The target is a predicted Fe-Mo cluster-binding protein of the NifX family, from Clostridiaceae.

Target sequence: MKICITSTQDNKDSLVDLRFGRCQYFAIYDDEAKEFDFIPNPGIKSMQGAGITAAQEIINMKIDVVITGKLGPNAMKLLKGSDIKIYSLEKATIQEAVKSFKENNLTEVTSSVPAHFGMGGRS

Starting binder sequence: QEEEEEEDDELADDDDAGVFELAIDRILRRLRRKRRPIPQHILRAARRAKRAEDTDEMIAGFLRFLRYAREFMEAQ

Predicted starting complex, target first:
Amino acid sequence: MKICITSTQDNKDSLVDLRFGRCQYFAIYDDEAKEFDFIPNPGIKSMQGAGITAAQEIINMKIDVVITGKLGPNAMKLLKGSDIKIYSLEKATIQEAVKSFKENNLTEVTSSVPAHFGMGGRS
Amino acid sequence: QEEEEEEDDELADDDDAGVFELAIDRILRRLRRKRRPIPQHILRAARRAKRAEDTDEMIAGFLRFLRYAREFMEAQ
Repeated sequence: MKICITSTQDNKDSLVDLRFGRCQYFAIYDDEAKEFDFIPNPGIKSMQGAGITAAQEIINMKIDVVITGKLGPNAMKLLKGSDIKIYSLEKATIQEAVKSFKENNLTEVTSSVPAHFGMGGRS
Repeated sequence: QEEEEEEDDELADDDDAGVFELAIDRILRRLRRKRRPIPQHILRAARRAKRAEDTDEMIAGFLRFLRYAREFMEAQ
């Protein structure tokens, strides 16, 4: 199982980066190897569509789980459409994020609010 | 001085249908560099995703296009 955490830096003491599309790094935790690998986020330099770019990169890396702060509705739909589970966490290190996920202490992010609920079916 | 909040930028940047078209065109450009003709089913998936009338159809089309593009890139 591979877990991607949006990370502020490229080391295991990093904080979760609350920005999905414009996070500094992807911290890829391989649960079998018990190791982090850090990849610079290619979406950070995108003028538009940073969230879509980040989601595309994650999909291509065969990630099973994403832990991040906030993400836009289209990025969320892309990840969920690829069977990637999404969790939100704030004010934690990436190591704490992995621990909290493995202890089932995180709530999965869903697009559970129906489109017509509160929005009237717009955009 | 920070001019904008990352939260608003993240949500607004993600919500523009034009960003999917840009992503599709970037991927198509990469596929053309493989010096092999792009199969028609990939070109159809790209057009369908660009012409989608709602977000869910656009997402599904984009994911299908991504899958086809990856398979093409991995071939040979």

All structures and binding effects described here come from computation, and none has been measured.

The first design changes the binder by Asp14→Leu, Asp15→Ser and Phe62→Val. In helix 2, Asp14 hydrogen-bonds to the backbone of target Asn74 and Ala75, while Asp15 grazes target Pro73 and Asn74. In helix 4, Phe62 rests against target Ile52 and Leu78. The changes are predicted to destabilize the complex, and no reliable pose emerges. Leucine cannot replace the carboxylate's hydrogen bonds and valine is much smaller than phenylalanine, so either could be responsible.

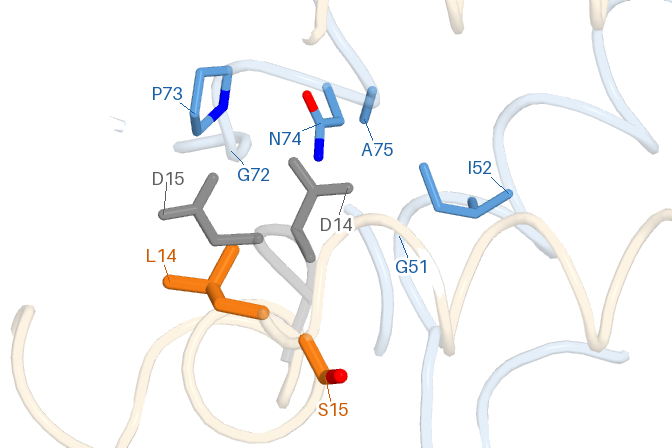
Asp14→Leu and Asp15→Ser, overlaid on the earlier pose near target Pro73, Asn74 and Ala75, with old side chains gray, new ones orange and target residues blue. In every panel, a dashed line is a polar contact in that particular model; some don't hold up in repeat predictions, and the text doesn't count them.

Next come Glu6→Ser, Arg26→His and Phe62→Asn. Glu6 has no lasting contact, Arg26 brushes target Thr53, and Phe62 covers target Ile52 and Leu78. The prediction is a less stable complex, without a clear binding position. Of the three changes, putting a polar amide against two hydrophobic side chains seems the likeliest cause.

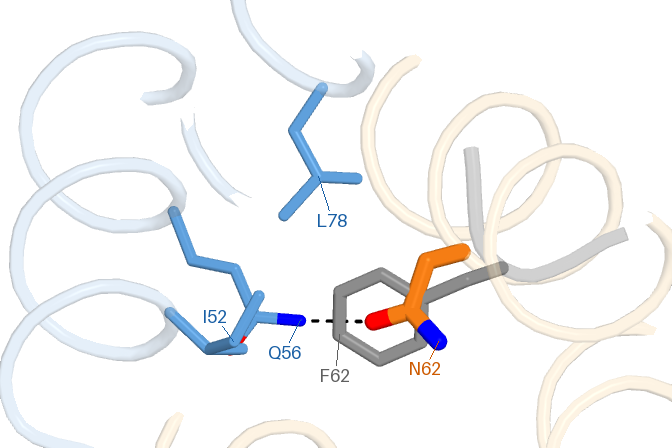
Phe62→Asn beside target Ile52, Gln56 and Leu78.

Val19→Thr and Ala23→Leu both fall in helix 2, where Val19 lies against target Gln48 and Gly49 and Ala23 just reaches target Gln56. Predicted stability stays about the same, so the starting design remains the running best. Thr19 now meets target Gly49 and Ile52, and Leu23 also reaches Ile52. Threonine's similarity in shape to valine may help explain the tolerance.

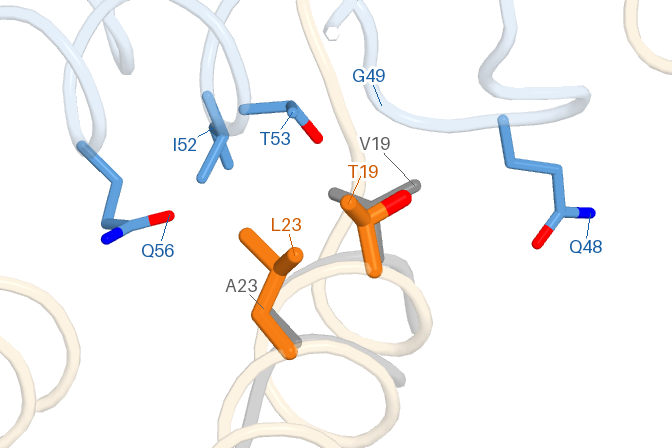
Val19→Thr and Ala23→Leu near target Gln48, Gly49, Ile52 and Gln56.

Another design combines Asp9→Glu, Glu10→Phe and Ala23→Pro. Asp9 makes no steady contact, Glu10 touches target Phe20 and hydrogen-bonds to the backbone of target Gly21, and Ala23 sits at the edge of target Gln56. This set is predicted to destabilize the complex greatly, leaving its arrangement uncertain. Phenylalanine gives up the side-chain hydrogen bond, and a proline within helix 2 could kink it.

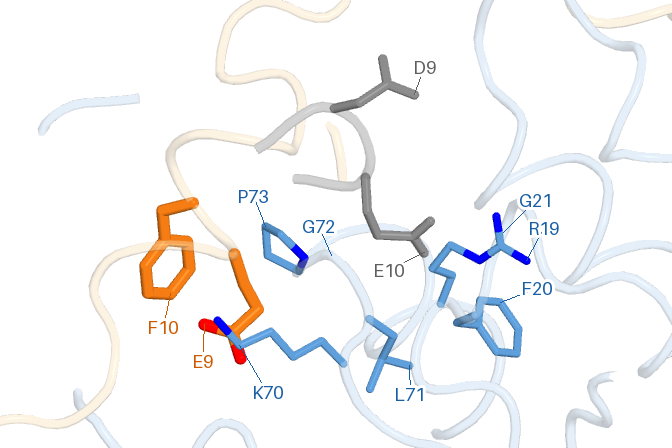
Glu10→Phe and Asp9→Glu, overlaid on the earlier pose near target Phe20, Gly21 and Lys70.

With Glu10→Asp, Leu63→Phe and Arg70→Glu, both contacting helices change. Glu10 bonds to target Gly21, Leu63 fits against target Leu78 and Gly81, and Arg70 skims target Ile59. Strong destabilization is predicted, with no dependable pose. Aspartate may be too short to keep the bond, the ring may crowd the target's helix, or the charge reversal may matter.

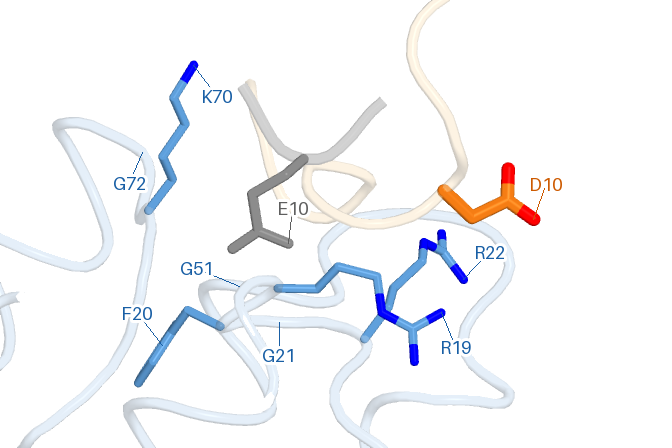
Glu10→Asp, overlaid on the earlier pose near target Phe20, Gly21 and Arg22.

Ala23→Leu returns, this time with Arg70→Gln. The old residues only graze target Gln56 and Ile59, respectively. The pair is predicted to stabilize the complex and becomes the running best. Leu23 leans on target Gln56, and Gln70 lightly touches target Ile59 and Asn60. Binder Glu74 gains a salt bridge to target Lys62, while binder Phe20 loses contact with target Asn74. Leucine probably fills space, and removing arginine's charge may ease the approach to Lys62. Since Leu23 earlier came with no net gain, it cannot take the credit alone.

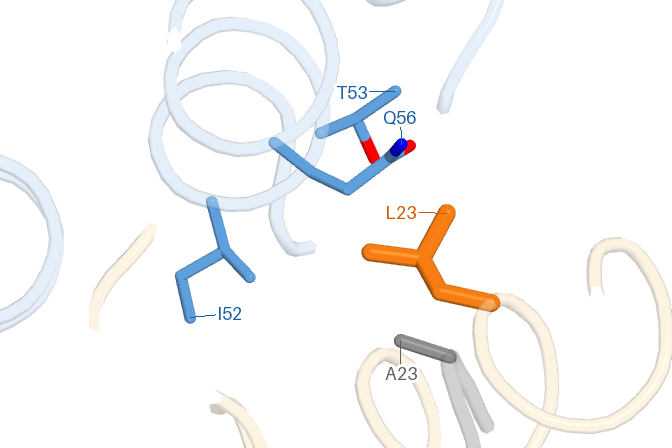
Ala23→Leu beside target Ile52, Thr53 and Gln56.

On that background come Asp8→Gln, Phe20→Trp and Leu63→Arg. Asp8 is in a loop without steady contacts, binder Phe20 sits against target Ile52 and Leu78, and Leu63 meets target Leu78 and Gly81. The complex is predicted to be much less stable, and the binder cannot be placed reliably. Tryptophan may be too bulky, while arginine brings charge to a nonpolar contact near target Lys77.

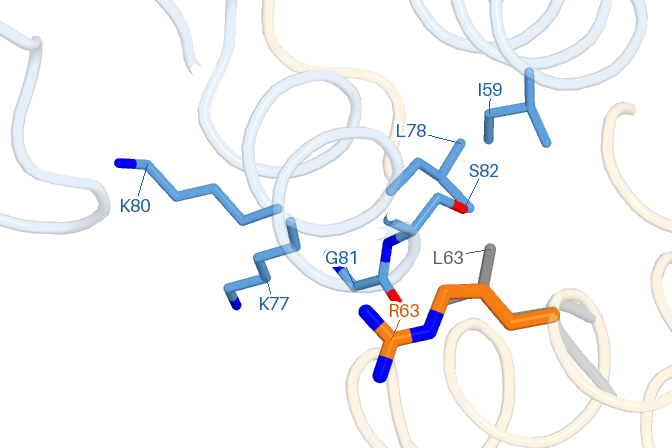
Leu63→Arg, overlaid on the earlier pose near target Lys77, Leu78 and Gly81.

The next design carries Glu4→Ala, Ile27→Thr and Glu74→Asp. Glu4 has no regular partner, Ile27 now only brushes target Gln56, and Glu74 pairs with target Lys62. Together they are predicted to stabilize the complex, giving a new running best. Thr27 hydrogen-bonds to target Gln56, Asp74 keeps the salt bridge, and binder Gln70 settles against Lys62, although binder Glu10 loses a contact with target Lys70. Giving the glutamine a polar partner is a plausible source of the gain.

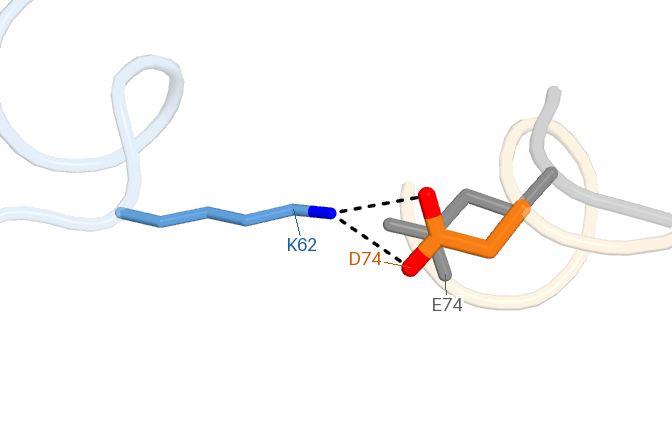
Glu74→Asp beside target Lys62.

Leu11→Lys, Asp13→Ser and Leu63→Gln follow. Leu11 grazes target Pro73, Asp13 forms a salt bridge with target Arg22 and backbone hydrogen bonds with target Ala50 and Gly51, and Leu63 contacts target Leu78 and Gly81. A large destabilization is predicted, with no convincing pose. Serine cannot keep the salt bridge, and glutamine probably suits the nonpolar patch poorly.

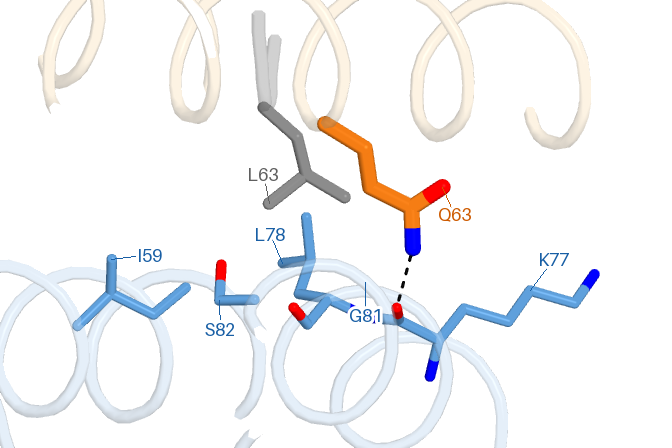
Leu63→Gln near target Lys77, Leu78 and Gly81.

Ile59→Tyr and Leu66→Tyr both alter helix 4. Binder Ile59 nestles among target Asn74, Lys77 and Leu78, and Leu66 lies against target Gln56 and Ile59. The two tyrosines are predicted to destabilize the complex severely, and no settled arrangement is found. At least one of these sites may lack room for a rigid ring.

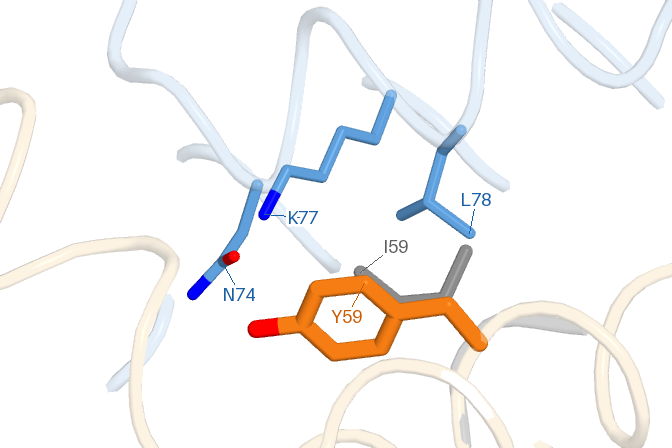
Ile59→Tyr, overlaid on the earlier pose near target Asn74, Lys77 and Leu78.

Then come Gln1→Asn, Val19→Thr and Phe20→Met. Gln1 has no steady contact, Val19 touches target Gln48, Gly49 and Ile52, and binder Phe20 covers target Ile52 and Leu78. This design is predicted to stabilize the complex and takes over as the running best. The pose shifts: Thr19 hydrogen-bonds to the backbone of target Gln48 while keeping Gly49 and Ile52, and Met20 only skims Ile52. Binder Asp16 gains a hydrogen bond to target Asn74 and binder Asp15 meets target Gln48, while binder Asp14 and Arg26 lose bonds to target Asn74 and Gln56, respectively. Thr19 was part of a neutral design earlier, so it may need the repositioning that flexible methionine could allow.

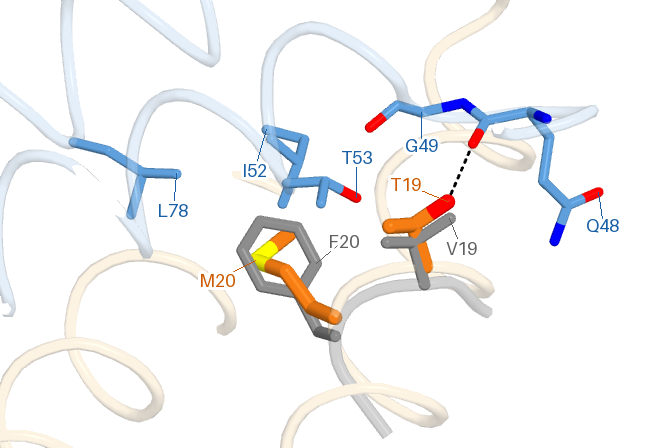
Val19→Thr and Phe20→Met near target Gln48, Gly49, Ile52 and Leu78.

The following design has Glu2→Asn, Leu22→Arg and Leu63→Ala. Glu2 lacks a steady partner, Leu22 brushes target Gln48, and Leu63 rests on target Leu78 and Gly81. Predicted stability is essentially unchanged, and the running best stays. Arg22 of the binder remains peripheral and Ala63 makes only light contact, but binder Asp56 and Leu66 gain contacts with target Lys77 and Ile59, respectively. Position 63 may tolerate shrinking better than added bulk or polarity, though every variant there has companion changes.

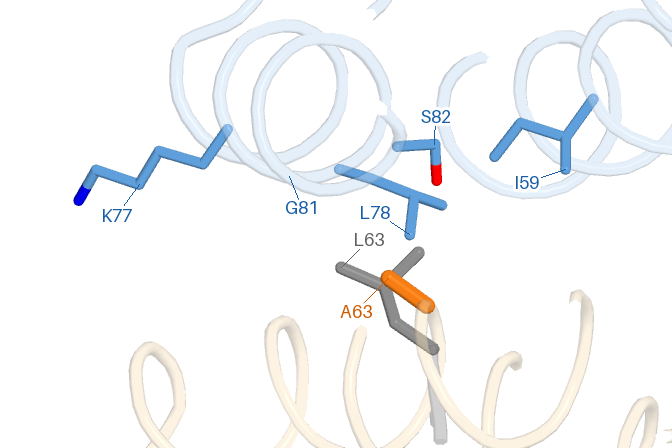
Leu63→Ala near target Leu78, Gly81 and Ser82.

Asp15→Ala, Thr55→Val and Met58→Thr are tried together. Asp15 lies against target Gln48, Thr55 grazes target Asn74, and Met58 makes no lasting contact. They are predicted to destabilize the complex substantially. In a shifted pose, Ala15 meets target Gly49, Ile52 and Asn74, and binder Asp14 engages target Gly72 through Asn74. Binder Asp16, however, loses target Ile52 and its hydrogen bond to Asn74. That loss may be costly, and the two new β-branched residues might also disturb helix 4.

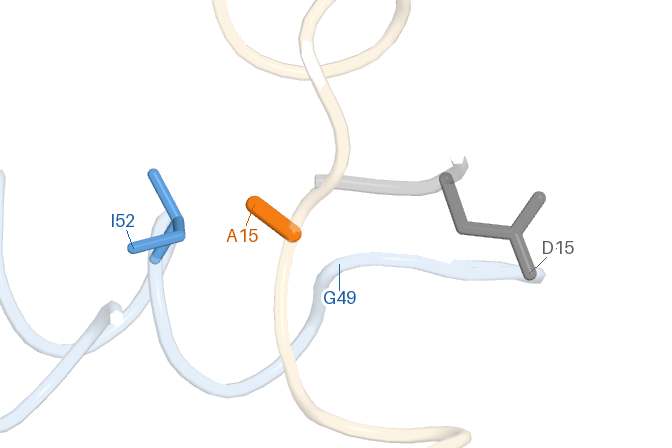
Asp15→Ala near target Gly49 and Ile52, with the old binder overlaid on the new pose.

Leu11→Pro and Glu53→Thr replace residues in helix 2 and a loop, neither in steady contact with the target. The complex is predicted to be about as stable as before, and the changes are not kept. The pose moves, but both positions remain without a regular partner, which fits the neutral result.

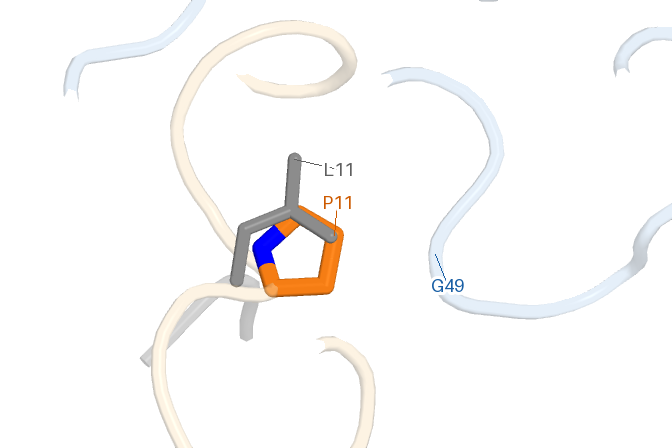
Leu11→Pro, shown with target Gly49.

Next are Asp13→Glu, Gly18→Tyr and Gln70→Asn. Asp13 now only brushes target Asn74, Gly18 grazes target Gln48, and Gln70 leans on target Lys62. No real change in stability is predicted, so the running best holds. As the pose shifts, Glu13 stays marginal, Tyr18 lies against target Gln48, and Asn70 hydrogen-bonds to target Asn60. These new contacts may simply offset the one given up with Lys62.

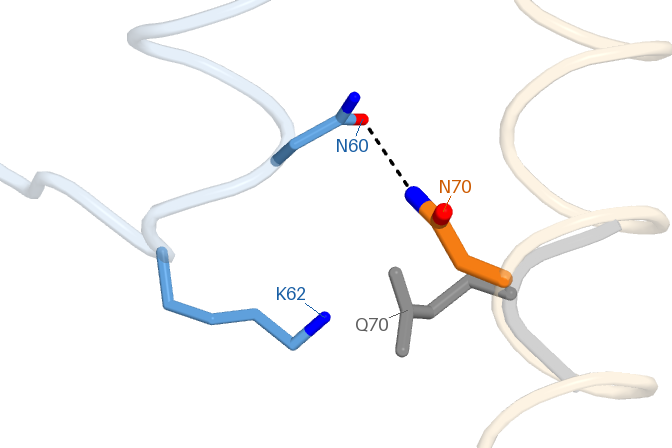
Gln70→Asn near target Asn60 and Lys62.

Asp9→Pro, Asp15→Ala and Gly18→Arg all sit in helix 2. Asp9 has no steady contact, while Asp15 rests against target Gln48 and Gly18 just reaches it. The combination is predicted to stabilize the complex and becomes the running best. The pose shifts, yet the contacts at these positions hardly change and do not explain the gain. Proline near the helix start and replacement of a glycine might steady the helix. Ala15 also appears in a much poorer design, so its effect seems to depend on its companions.

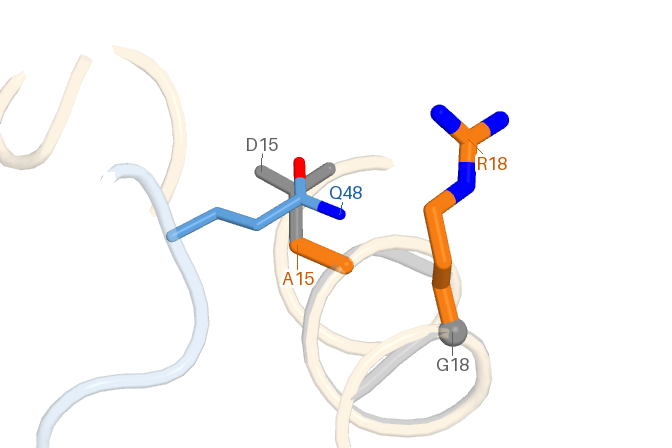
Asp15→Ala and Gly18→Arg beside target Gln48.

This design is the best overall, predicted to form a far more stable complex than the start, with a well-defined interface. It carries Gln1→Asn, Glu4→Ala, Asp9→Pro, Asp15→Ala, Gly18→Arg, Val19→Thr, Phe20→Met, Ala23→Leu, Ile27→Thr, Arg70→Gln and Glu74→Asp.

Final binder sequence: NEEAEEEDPELADDADARTMELLIDRTLRRLRRKRRPIPQHILRAARRAKRAEDTDEMIAGFLRFLRYAQEFMDAQ

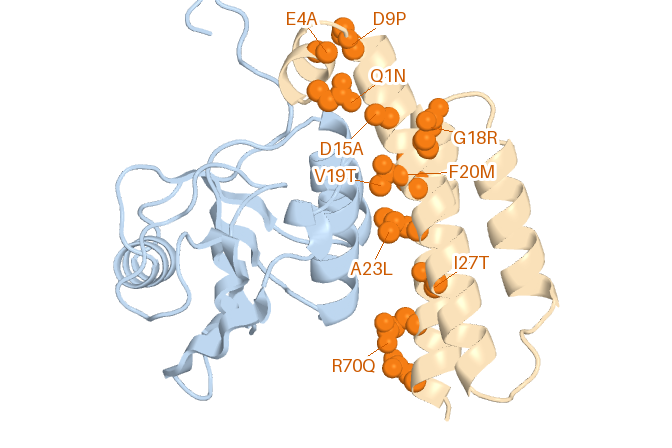
The whole final complex, with the target pale blue, the binder pale orange and side chains that differ from the start as orange spheres.

For this target, the predictions favor a nonpolar center over target Ile52, Leu78 and neighboring Gln56, supplied by binder Leu23, Ile59, Phe62, Leu63 and Leu66. Around it they favor short hydrogen-bonding side chains: binder Asp13 and Asp16 for target Asn74, Thr19 for the target Gln48 backbone, and Thr27 for target Gln56. At the edges, acidic binder residues 2, 56 and 74 pair with target Arg22, Lys77 and Lys62, respectively, though a design without Glu2 fares about as well. A neutral amide suits binder position 70, and flexible methionine is compatible with position 20.

The predictions disfavor designs with tryptophan at binder position 20, tyrosines at 59 and 66, a smaller or polar residue at 62, an aromatic, polar or charged one at 63, or proline at 23. Each of these comes bundled with other changes, so none is established as the sole cause.